Engineer: Which surface does our binder cover on the target, large ribosomal subunit protein mL53 from Chlamydomonadales? These are the two chains we start from.
Target: MLKHLKRVFVQFTPGDPKAASARELLQRVSSDKAKKSNPGCVVAFKVQEAAASNAERAYVDLTFTDNDTRRVVTAELSVDDVSRIIQQKAGEMEMKGVMKEVGHDPWRIENRLPPSSSA
Starting binder, 65 residues: SKLSKNQLIIFFLNFLDRPHPKPDEAEKRFEEAIKDFPEDERRLLYEFYYRYKEGGGLELELKLN

A model of the two together, with the target as the first chain:
């Protein structure tokens, strides 16, 4: 799901078995279902004829709406592994949003600085 | 029938994933694969193909809206 993503960039080498998860992810994020979930998310890709390194064989750059960015090298990952990474971050961001709606962020800026507690 | 640009991109990426044993056979296979597409779709697919071949790669943004 693209709800908490601002940009998805997928790079892979076509015909490479290690690129299968990146190809499948690109198909999922470019689907009509993904468009309905977040039509403002930019999806881009680069395919190249030969990889310069193992990391360039297949990877995904993710930019979340909080501007957190992550590169996930996907050559050894399934598409479900990549989806789990996206969903984990999305869940964290949804939890933060719920806390803000329910009660104001009580620590919005550290206007009040209690003494740090030791562990 | 008319496919979106995103659907044409996906078609092209799937074509690239197929084995192509010789460069001249790859172009012939590409022409055969797209021969029944409307002319405007074929023109776009040829643009993707030659950008990929001449540049050793292709980078695009997909329009989601």
């Amino acid at each position: 799901m693209l709800k908490h993503l601002k940009r998805v960039f997928v790079q892979f080498t076509p015909g490479d078995p290690k690129a299968a998860s990146a190809r499948e992810l690109l198909q999922r994020v470019s689907s009509d279902k993904a468009k309905k979930s977040n039509p403002g998310c930019v999806v881009a890709f680069k395919v190249q004829e030969a990889a310069a390194s193992n990391a360039e064989r297949a990877y995904v750059d993710l930019t979340f709406t909080d501007n957190d960015t992550r590169r996930v090298v996907t050559a050894e990952l399934s598409v479900d592994d990549v989806s789990r990474i996206i969903q984990q971050k999305a869940g964290e961001m949804e939890m933060k949003g719920v806390m803000k709606e329910v009660g104001h962020d009580p620590w919005r800026i550290e206007n009040r600085l209690p003494p740090s507690s030791s562990a | 029938s008319k496919l979106s640009k995103n659907q044409l991109i996906i078609f092209f990426l799937n074509f690239l994933d197929r084995p192509h044993p010789k460069p001249d056979e790859a172009e012939k296979r590409f022409e055969e694969a797209i021969k029944d597409f409307p002319e405007d779709e074929r023109r776009l697919l040829y643009e993707f193909y030659y950008r990929y071949k001449e540049g050793g790669g292709l980078e695009l943004e997909l329009k989601l809206n």

Analyst: It covers a strand running from Val42 to Gln48, a neighboring helix with Arg23, Leu26, Gln27 and Ser30, and the loop around Pro14 and Gly15. The middle is greasy, with Phe45, Val43 and Val47, while Arg23, Lys35 and Glu49 bring charge to the rim. The binder lays its own strand, residues 58 to 61, along the target's strand and packs helix 1 and Tyr52 beside it. Every structure and every effect on binding discussed here comes from a prediction model's scoring of the interface, not from a measurement.

Engineer: Start with threonine in place of Ile9 and methionine in place of Leu62. What do the old residues do?

Analyst: Ile9, on helix 1, packs against target Phe45. Leu62, just past the strand, packs on Val43 and Phe45 and pairs backbone to backbone with Val43. With both changes, predicted binding is essentially unchanged, so the starting design remains the current lead. Thr9 still touches Phe45, and Met62 keeps its old contacts while adding Leu26 and Ser30. Perhaps the longer methionine offsets the smaller, more polar threonine, but the pair cannot show that.

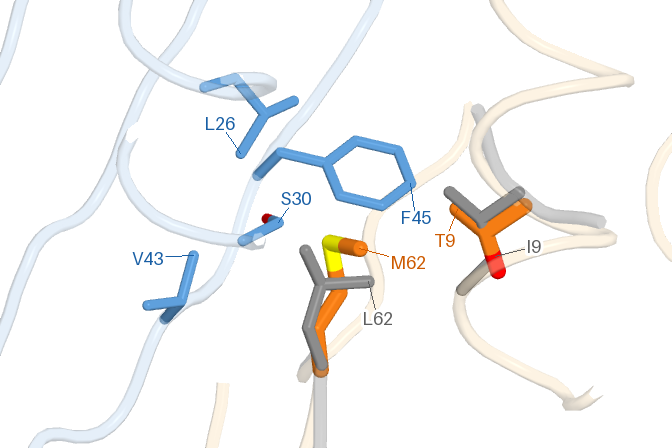
Threonine in place of Ile9 and methionine in place of Leu62, near target Leu26, Ser30, Val43 and Phe45; old side chains are gray, new ones orange and target residues blue. In every panel, a dashed line is a polar contact in that particular model; the description keeps to bonds found in a majority of the models.

Engineer: Next, proline in place of Glu59 and aspartate in place of Glu61, both on the binder's strand.

Analyst: Glu59 lies against target Phe9 and Lys46, and Glu61 against Val42 and Ala44. This design ranks far lower, and the lead stands. The model no longer settles on a placement for the binder, so there are no new contacts to read. A likely factor is that proline cannot offer the backbone hydrogen that strands use for pairing, though the shorter aspartate changes too.

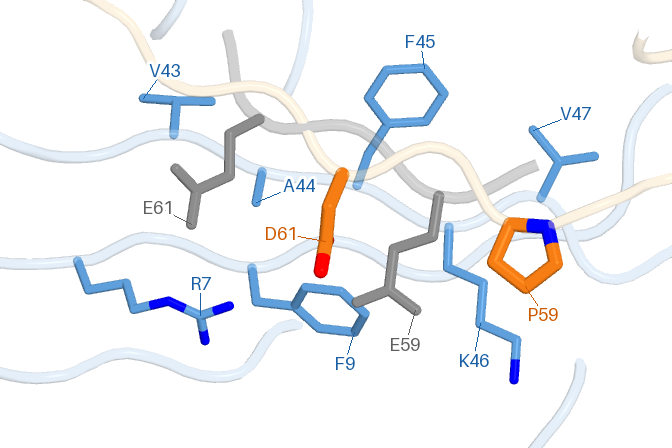
Proline in place of Glu59 and aspartate in place of Glu61, with target Arg7, Phe9, Val43, Ala44, Phe45, Lys46 and Val47.

Engineer: Staying on that strand, what about lysine in place of Leu58 and methionine in place of Leu60?

Analyst: Both leucines pack on target Phe45, and both pair through their backbones, Leu58 with Val47 and Leu60 with Phe45. The prediction puts this design far behind, and the lead is kept. Again the binder has no dependable position. Lysine would bring a charge to a greasy spot, which is a plausible cause, but the two changes are not separated here.

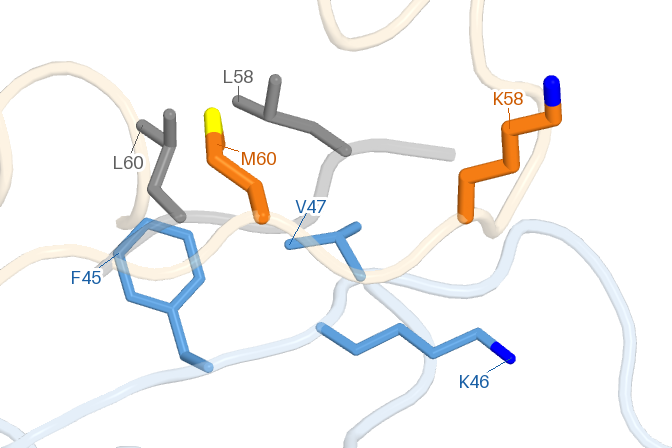
Lysine in place of Leu58 and methionine in place of Leu60, with target Phe45, Lys46 and Val47.

Engineer: Now histidine in place of Tyr52, on helix 3, together with isoleucine in place of Leu62.

Analyst: Tyr52 spreads over target Pro14, Val47, Gln48 and Glu49; Leu62 sits on Val43 and Phe45. The double change is a poorer predicted binder, so the lead does not move. His52 reaches only Glu49, and the nearby backbone pairing of Gly56 with Glu49 disappears, as does Leu13's contact with Val47. Ile62 gains Leu26 and Ser30. The smaller, more polar histidine probably covers less of the greasy surface.

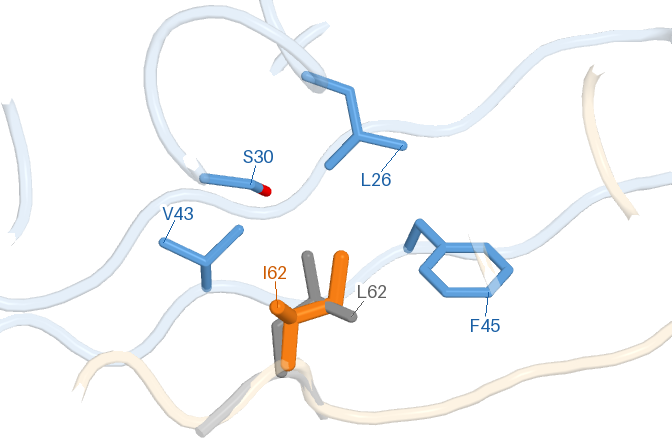
Isoleucine in place of Leu62, near target Leu26, Ser30, Val43 and Phe45.

Engineer: Methionine in place of Leu62 returns, this time with proline in place of Lys63. What was Lys63 doing?

Analyst: Very little: it sits loosely near target Lys35, while Leu62 has the contacts already described. This pair comes out ahead in the prediction and becomes the current lead. Met62 packs on Ser30, Val43 and Phe45 and keeps its backbone pairing, and the backbone of Pro63 hydrogen-bonds to Lys35. Leu16 gains Val47, though Leu58 loses Phe45 and Leu64 loses Lys35. Removing one of two neighboring positive charges may help, but the gain belongs to the pair.

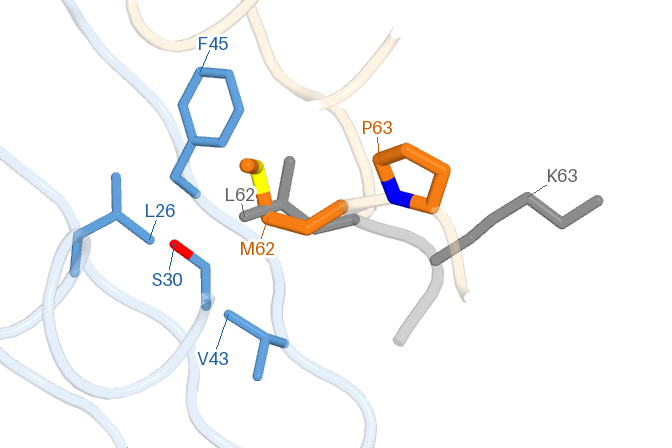
Methionine in place of Leu62 and proline in place of Lys63, with target Leu26, Ser30, Val43 and Phe45.

Engineer: On the current lead, consider asparagine in place of Asp17 and proline in place of Tyr52.

Analyst: Asp17, on helix 1, forms a salt bridge with target Arg23, and its side chain hydrogen-bonds to the backbone of Gly15. Tyr52 still covers Pro14, Val47, Gln48 and Glu49. Together the changes are predicted to diminish binding severely, and the lead stays. No reliable pose remains. Asparagine lacks the charge that pairs with Arg23, and proline tends to disrupt a helix; either could contribute.

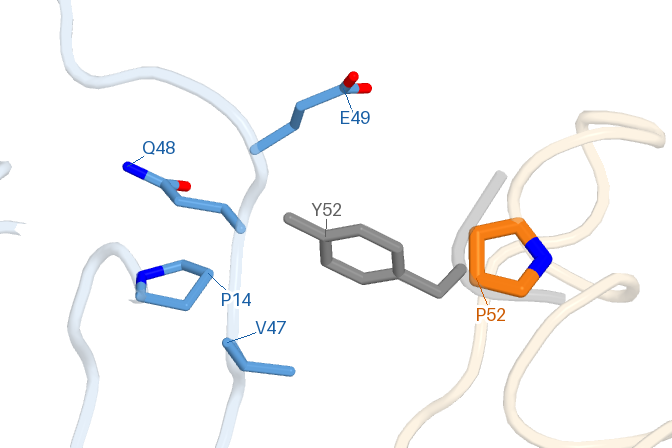
Proline in place of Tyr52, laid onto the earlier design's pose, with target Pro14, Val47, Gln48 and Glu49.

Engineer: Then alanine in place of Leu58, with valine in place of Leu64.

Analyst: In the lead, Leu58 pairs backbone to backbone with target Val47, and Leu64 only skirts Lys35 and Pro39. Predicted binding is greatly reduced, and the lead holds. The model finds no trustworthy arrangement to compare. Both replacements are smaller and give up greasy bulk, which may matter, but the contacts do not settle it.

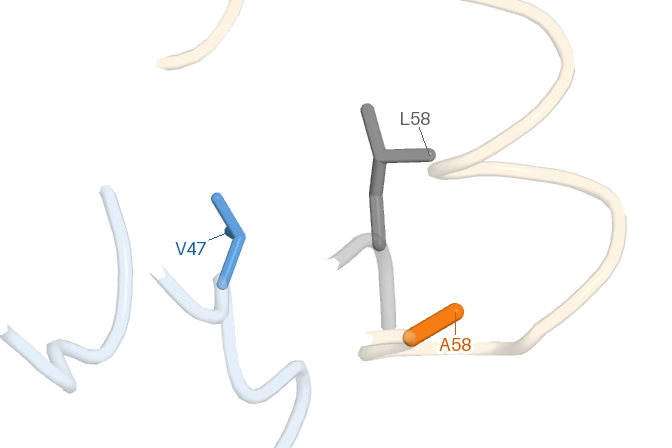
Alanine in place of Leu58, near target Val47.

Engineer: Try the opposite in size: tryptophan in place of Leu58, plus serine in place of Gly56.

Analyst: Gly56, in the loop before the strand, pairs through its backbone with target Glu49, next to Leu58's pairing with Val47. This design, too, ranks far lower and is not carried forward. Its pose is too uncertain to interpret. Tryptophan's bulk may not fit where leucine sits, though the serine could also be at fault.

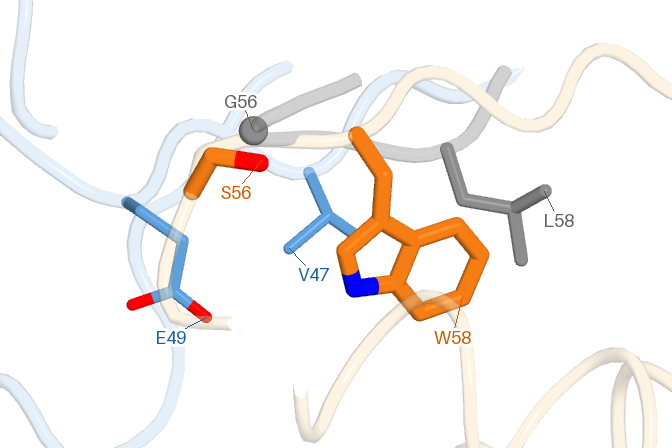
Tryptophan in place of Leu58 and serine in place of Gly56, with target Val47 and Glu49.

Engineer: Charge might suit the rim. What about lysine in place of Tyr52 and glutamate in place of Asn65?

Analyst: On paper, each could meet an opposite charge: Lys52 near target Glu49, and Glu65 near Lys35, which Asn65 only grazes. Tyr52, however, also covers Pro14, Val47 and Gln48. The result is a far poorer predicted binder, and the lead remains. No confident contacts appear for either new residue. Losing the aromatic ring over that mostly uncharged patch is a reasonable suspicion, not a proven cause.

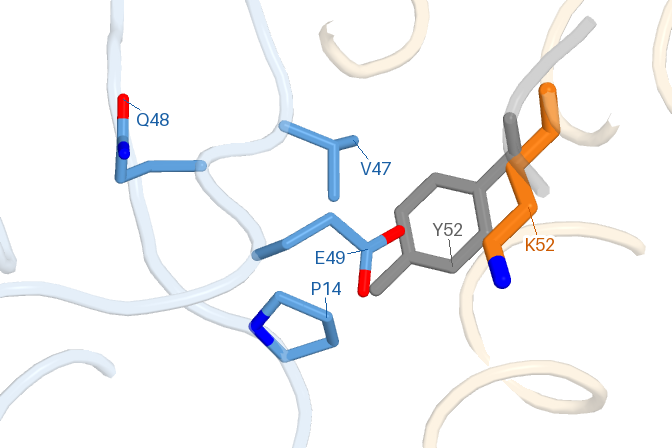
Lysine in place of Tyr52, with target Pro14, Val47, Gln48 and Glu49.

Engineer: Serine in place of Tyr52 comes next, alongside isoleucine in place of Leu16.

Analyst: Leu16, on helix 1, packs on target Pro14 and Val47, sharing that patch with Tyr52. The design falls far behind in the prediction, so nothing changes in the lead. Here the pose can be read: Ile16 keeps both of its contacts, while Ser52 merely brushes Val47 and Glu49. Leu13 loses Phe12 and Val47, and Gly56 loses its pairing with Glu49, although Leu58 gains Phe45. The small serine probably leaves the patch uncovered.

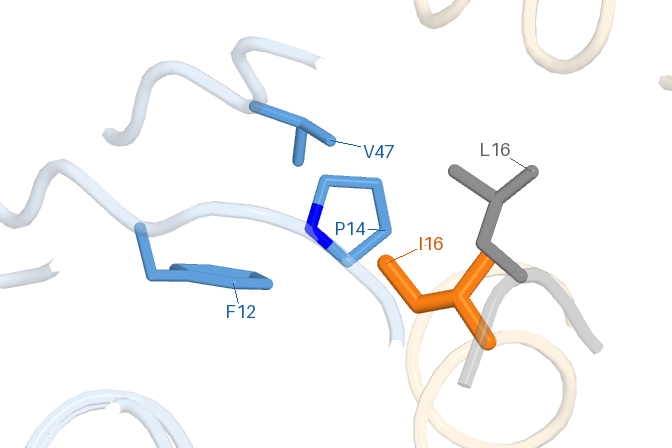
Isoleucine in place of Leu16, with target Phe12, Pro14 and Val47.

Engineer: Would methionine in place of Leu58 be gentler, combined with glycine in place of Glu61?

Analyst: Leu58 contributes its backbone pairing with target Val47, and Glu61 packs on Val42 and Ala44. Even so, binding is predicted to drop sharply, and the lead is retained. The binder's placement is again unresolved. Glycine has no side chain to cover Val42 and Ala44, which may count, but methionine's share is unknown.

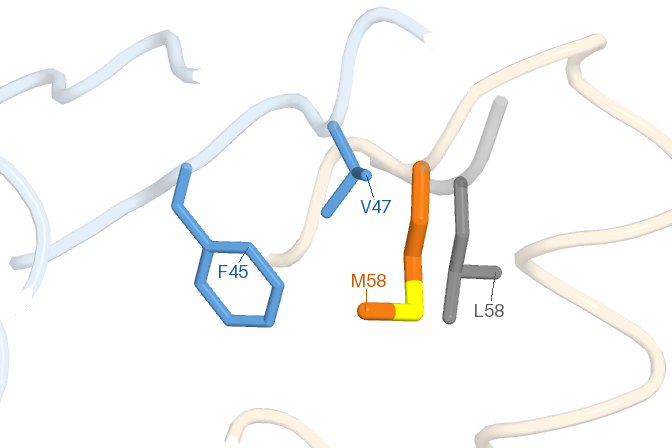
Methionine in place of Leu58, near target Phe45 and Val47.

Engineer: Back to helix 1, with serine in place of Asn6 and methionine in place of Ile10.

Analyst: The side chain of Asn6 hydrogen-bonds to the backbone of target Ser30, and Ile10 lies loosely by Gln27 and Ser30. With both changes, predicted binding is improved, and this design becomes the current lead. Ser6 now hydrogen-bonds to Lys35, and Met10 packs on Gln27. Methionine's longer side chain may reach the target helix better, though the two changes share the credit.

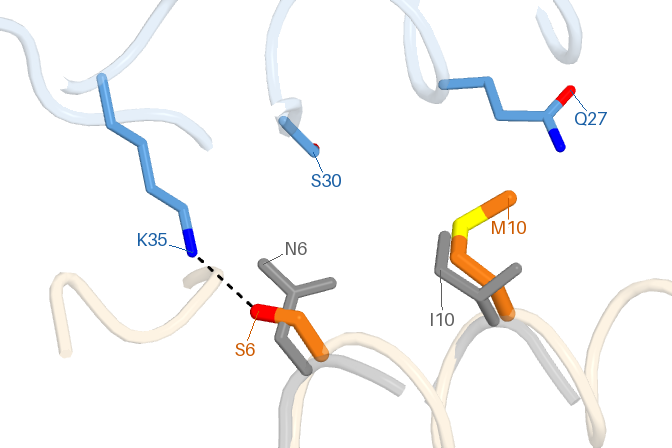
Serine in place of Asn6 and methionine in place of Ile10, with target Gln27, Ser30 and Lys35.

Engineer: From there, tyrosine in place of Leu44 and methionine in place of Leu60.

Analyst: Leu44, on helix 3, has no steady contact with the target. Leu60 packs on target Phe45 and pairs with its backbone. The new design ranks higher and takes over as the current lead. Met60 preserves both interactions, and Tyr44 still touches nothing on the target. Leu58 regains Phe45, while Tyr52 loses Gln48. These modest shifts do not clearly explain the gain.

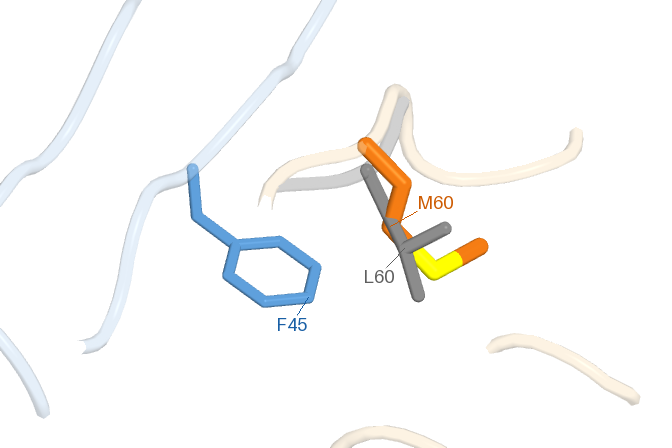
Methionine in place of Leu60, near target Phe45.

Engineer: Consider isoleucine in place of Leu13 and aspartate in place of Asn14.

Analyst: Leu13 packs on target Phe12, Phe45 and Val47, and Asn14 hydrogen-bonds to Arg23. The prediction sees no real difference, so the lead is left as it was. Ile13 keeps its contacts and adds Arg23, but Asp14 only sits near Arg23 despite the opposite charge. Tyr52 recovers Gln48 as Leu16 loses Val47. Isoleucine is as greasy as leucine, which fits the small effect.

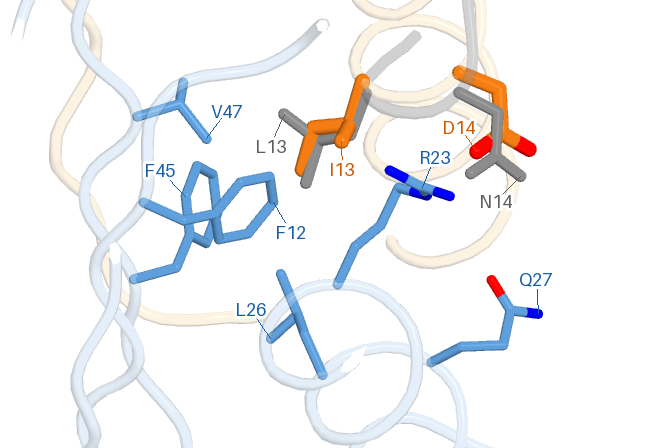
Isoleucine in place of Leu13 and aspartate in place of Asn14, with target Phe12, Arg23, Leu26, Gln27, Phe45 and Val47.

Engineer: And phenylalanine at two places on that helix, in place of Leu13 and in place of Asp17?

Analyst: Leu13 has its three greasy contacts, and Asp17 its salt bridge with target Arg23 and hydrogen bond to the backbone of Gly15. Predicted binding is strongly reduced, and the lead stays put. Phe13 touches Phe12, Leu26, Phe45 and Val47, and Phe17 touches Phe12, Ala19 and Arg23. Tyr52 gains Pro14 and Met62 gains Leu26, while Leu16 loses Val47. The added greasy contact apparently does not repay the lost charge pairing.

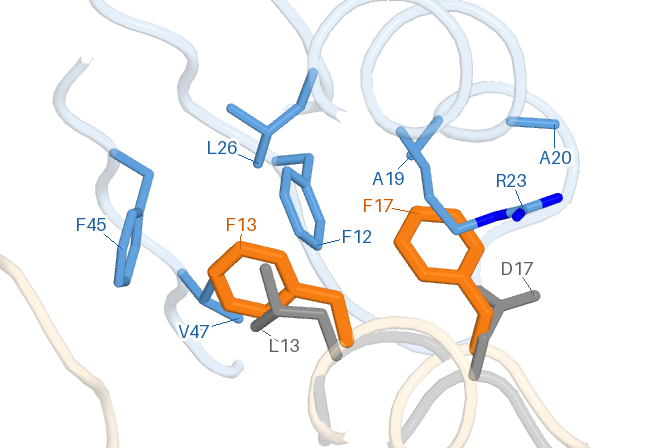
Phenylalanine in place of Leu13 and of Asp17, with target Phe12, Ala19, Ala20, Arg23, Leu26, Phe45 and Val47.

Engineer: What about tyrosine in place of Leu16 and asparagine in place of Met62?

Analyst: Leu16 packs on target Pro14 and Val47; Met62 packs on Ser30, Val43 and Phe45 and pairs with the backbone of Val43. This design is predicted to bind far less well, and the lead is unchanged. No dependable pose survives. Polar asparagine suits the greasy surface near Val43 and Phe45 poorly, a likely but unisolated factor.

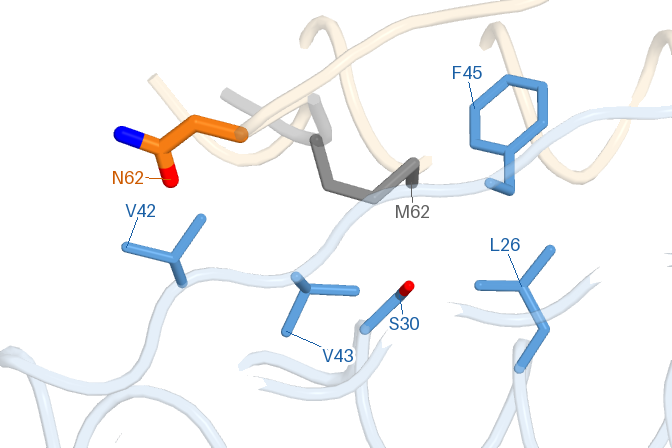
Asparagine in place of Met62, with target Leu26, Ser30, Val42, Val43 and Phe45.

Engineer: So which design finishes as the best, and how does it compare with the start?

Analyst: The one that brought in Tyr44 and Met60. It also carries Ser6, Met10, Met62 and Pro63, and it ranks far higher than the starting design in the prediction.
Final binder: SKLSKSQLIMFFLNFLDRPHPKPDEAEKRFEEAIKDFPEDERRYLYEFYYRYKEGGGLEMEMPLN

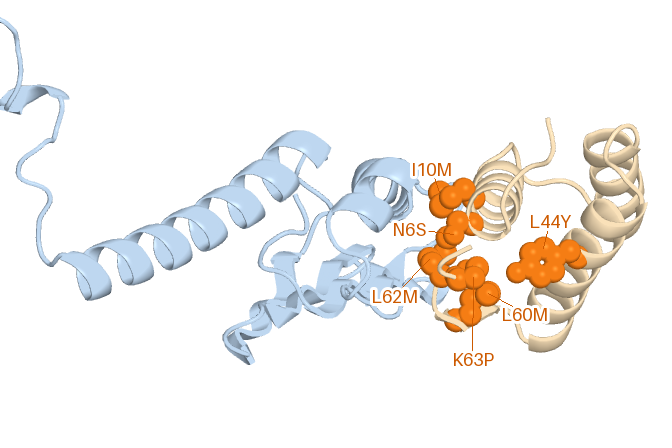
The whole final complex, with the target pale blue, the binder pale orange and the side chains that differ from the start shown as orange spheres.

Engineer: What, then, does this target want from a binder?

Analyst: The predictions favor a greasy core over target Phe45, Val43 and Val47, framed by a few well-placed polar contacts. At binder position 58, leucine is the one to keep: lysine, alanine, tryptophan and methionine all rank far lower, though each came with a second change. Position 60 accepts methionine, and 62 favors a long, greasy side chain such as methionine. On helix 1, positions 13 and 16 call for greasy residues; isoleucine at 13 appears tolerated.

Position 52 favors tyrosine's broad aromatic ring, since histidine, proline, lysine and serine all fall behind, again always in pairs. Position 17 favors aspartate, whose charge meets Arg23. Near Lys35, the predictions favor Ser6 and Pro63 over another positive charge at 63, but each was tested only with a partner. The designs to avoid are those that put proline in the pairing strand or in helix 3, or polar residues over the greasy center. Keeping Gly56, Glu59 and Glu61 is the cautious choice, because every design that changed them ranks far lower, without showing which change is to blame.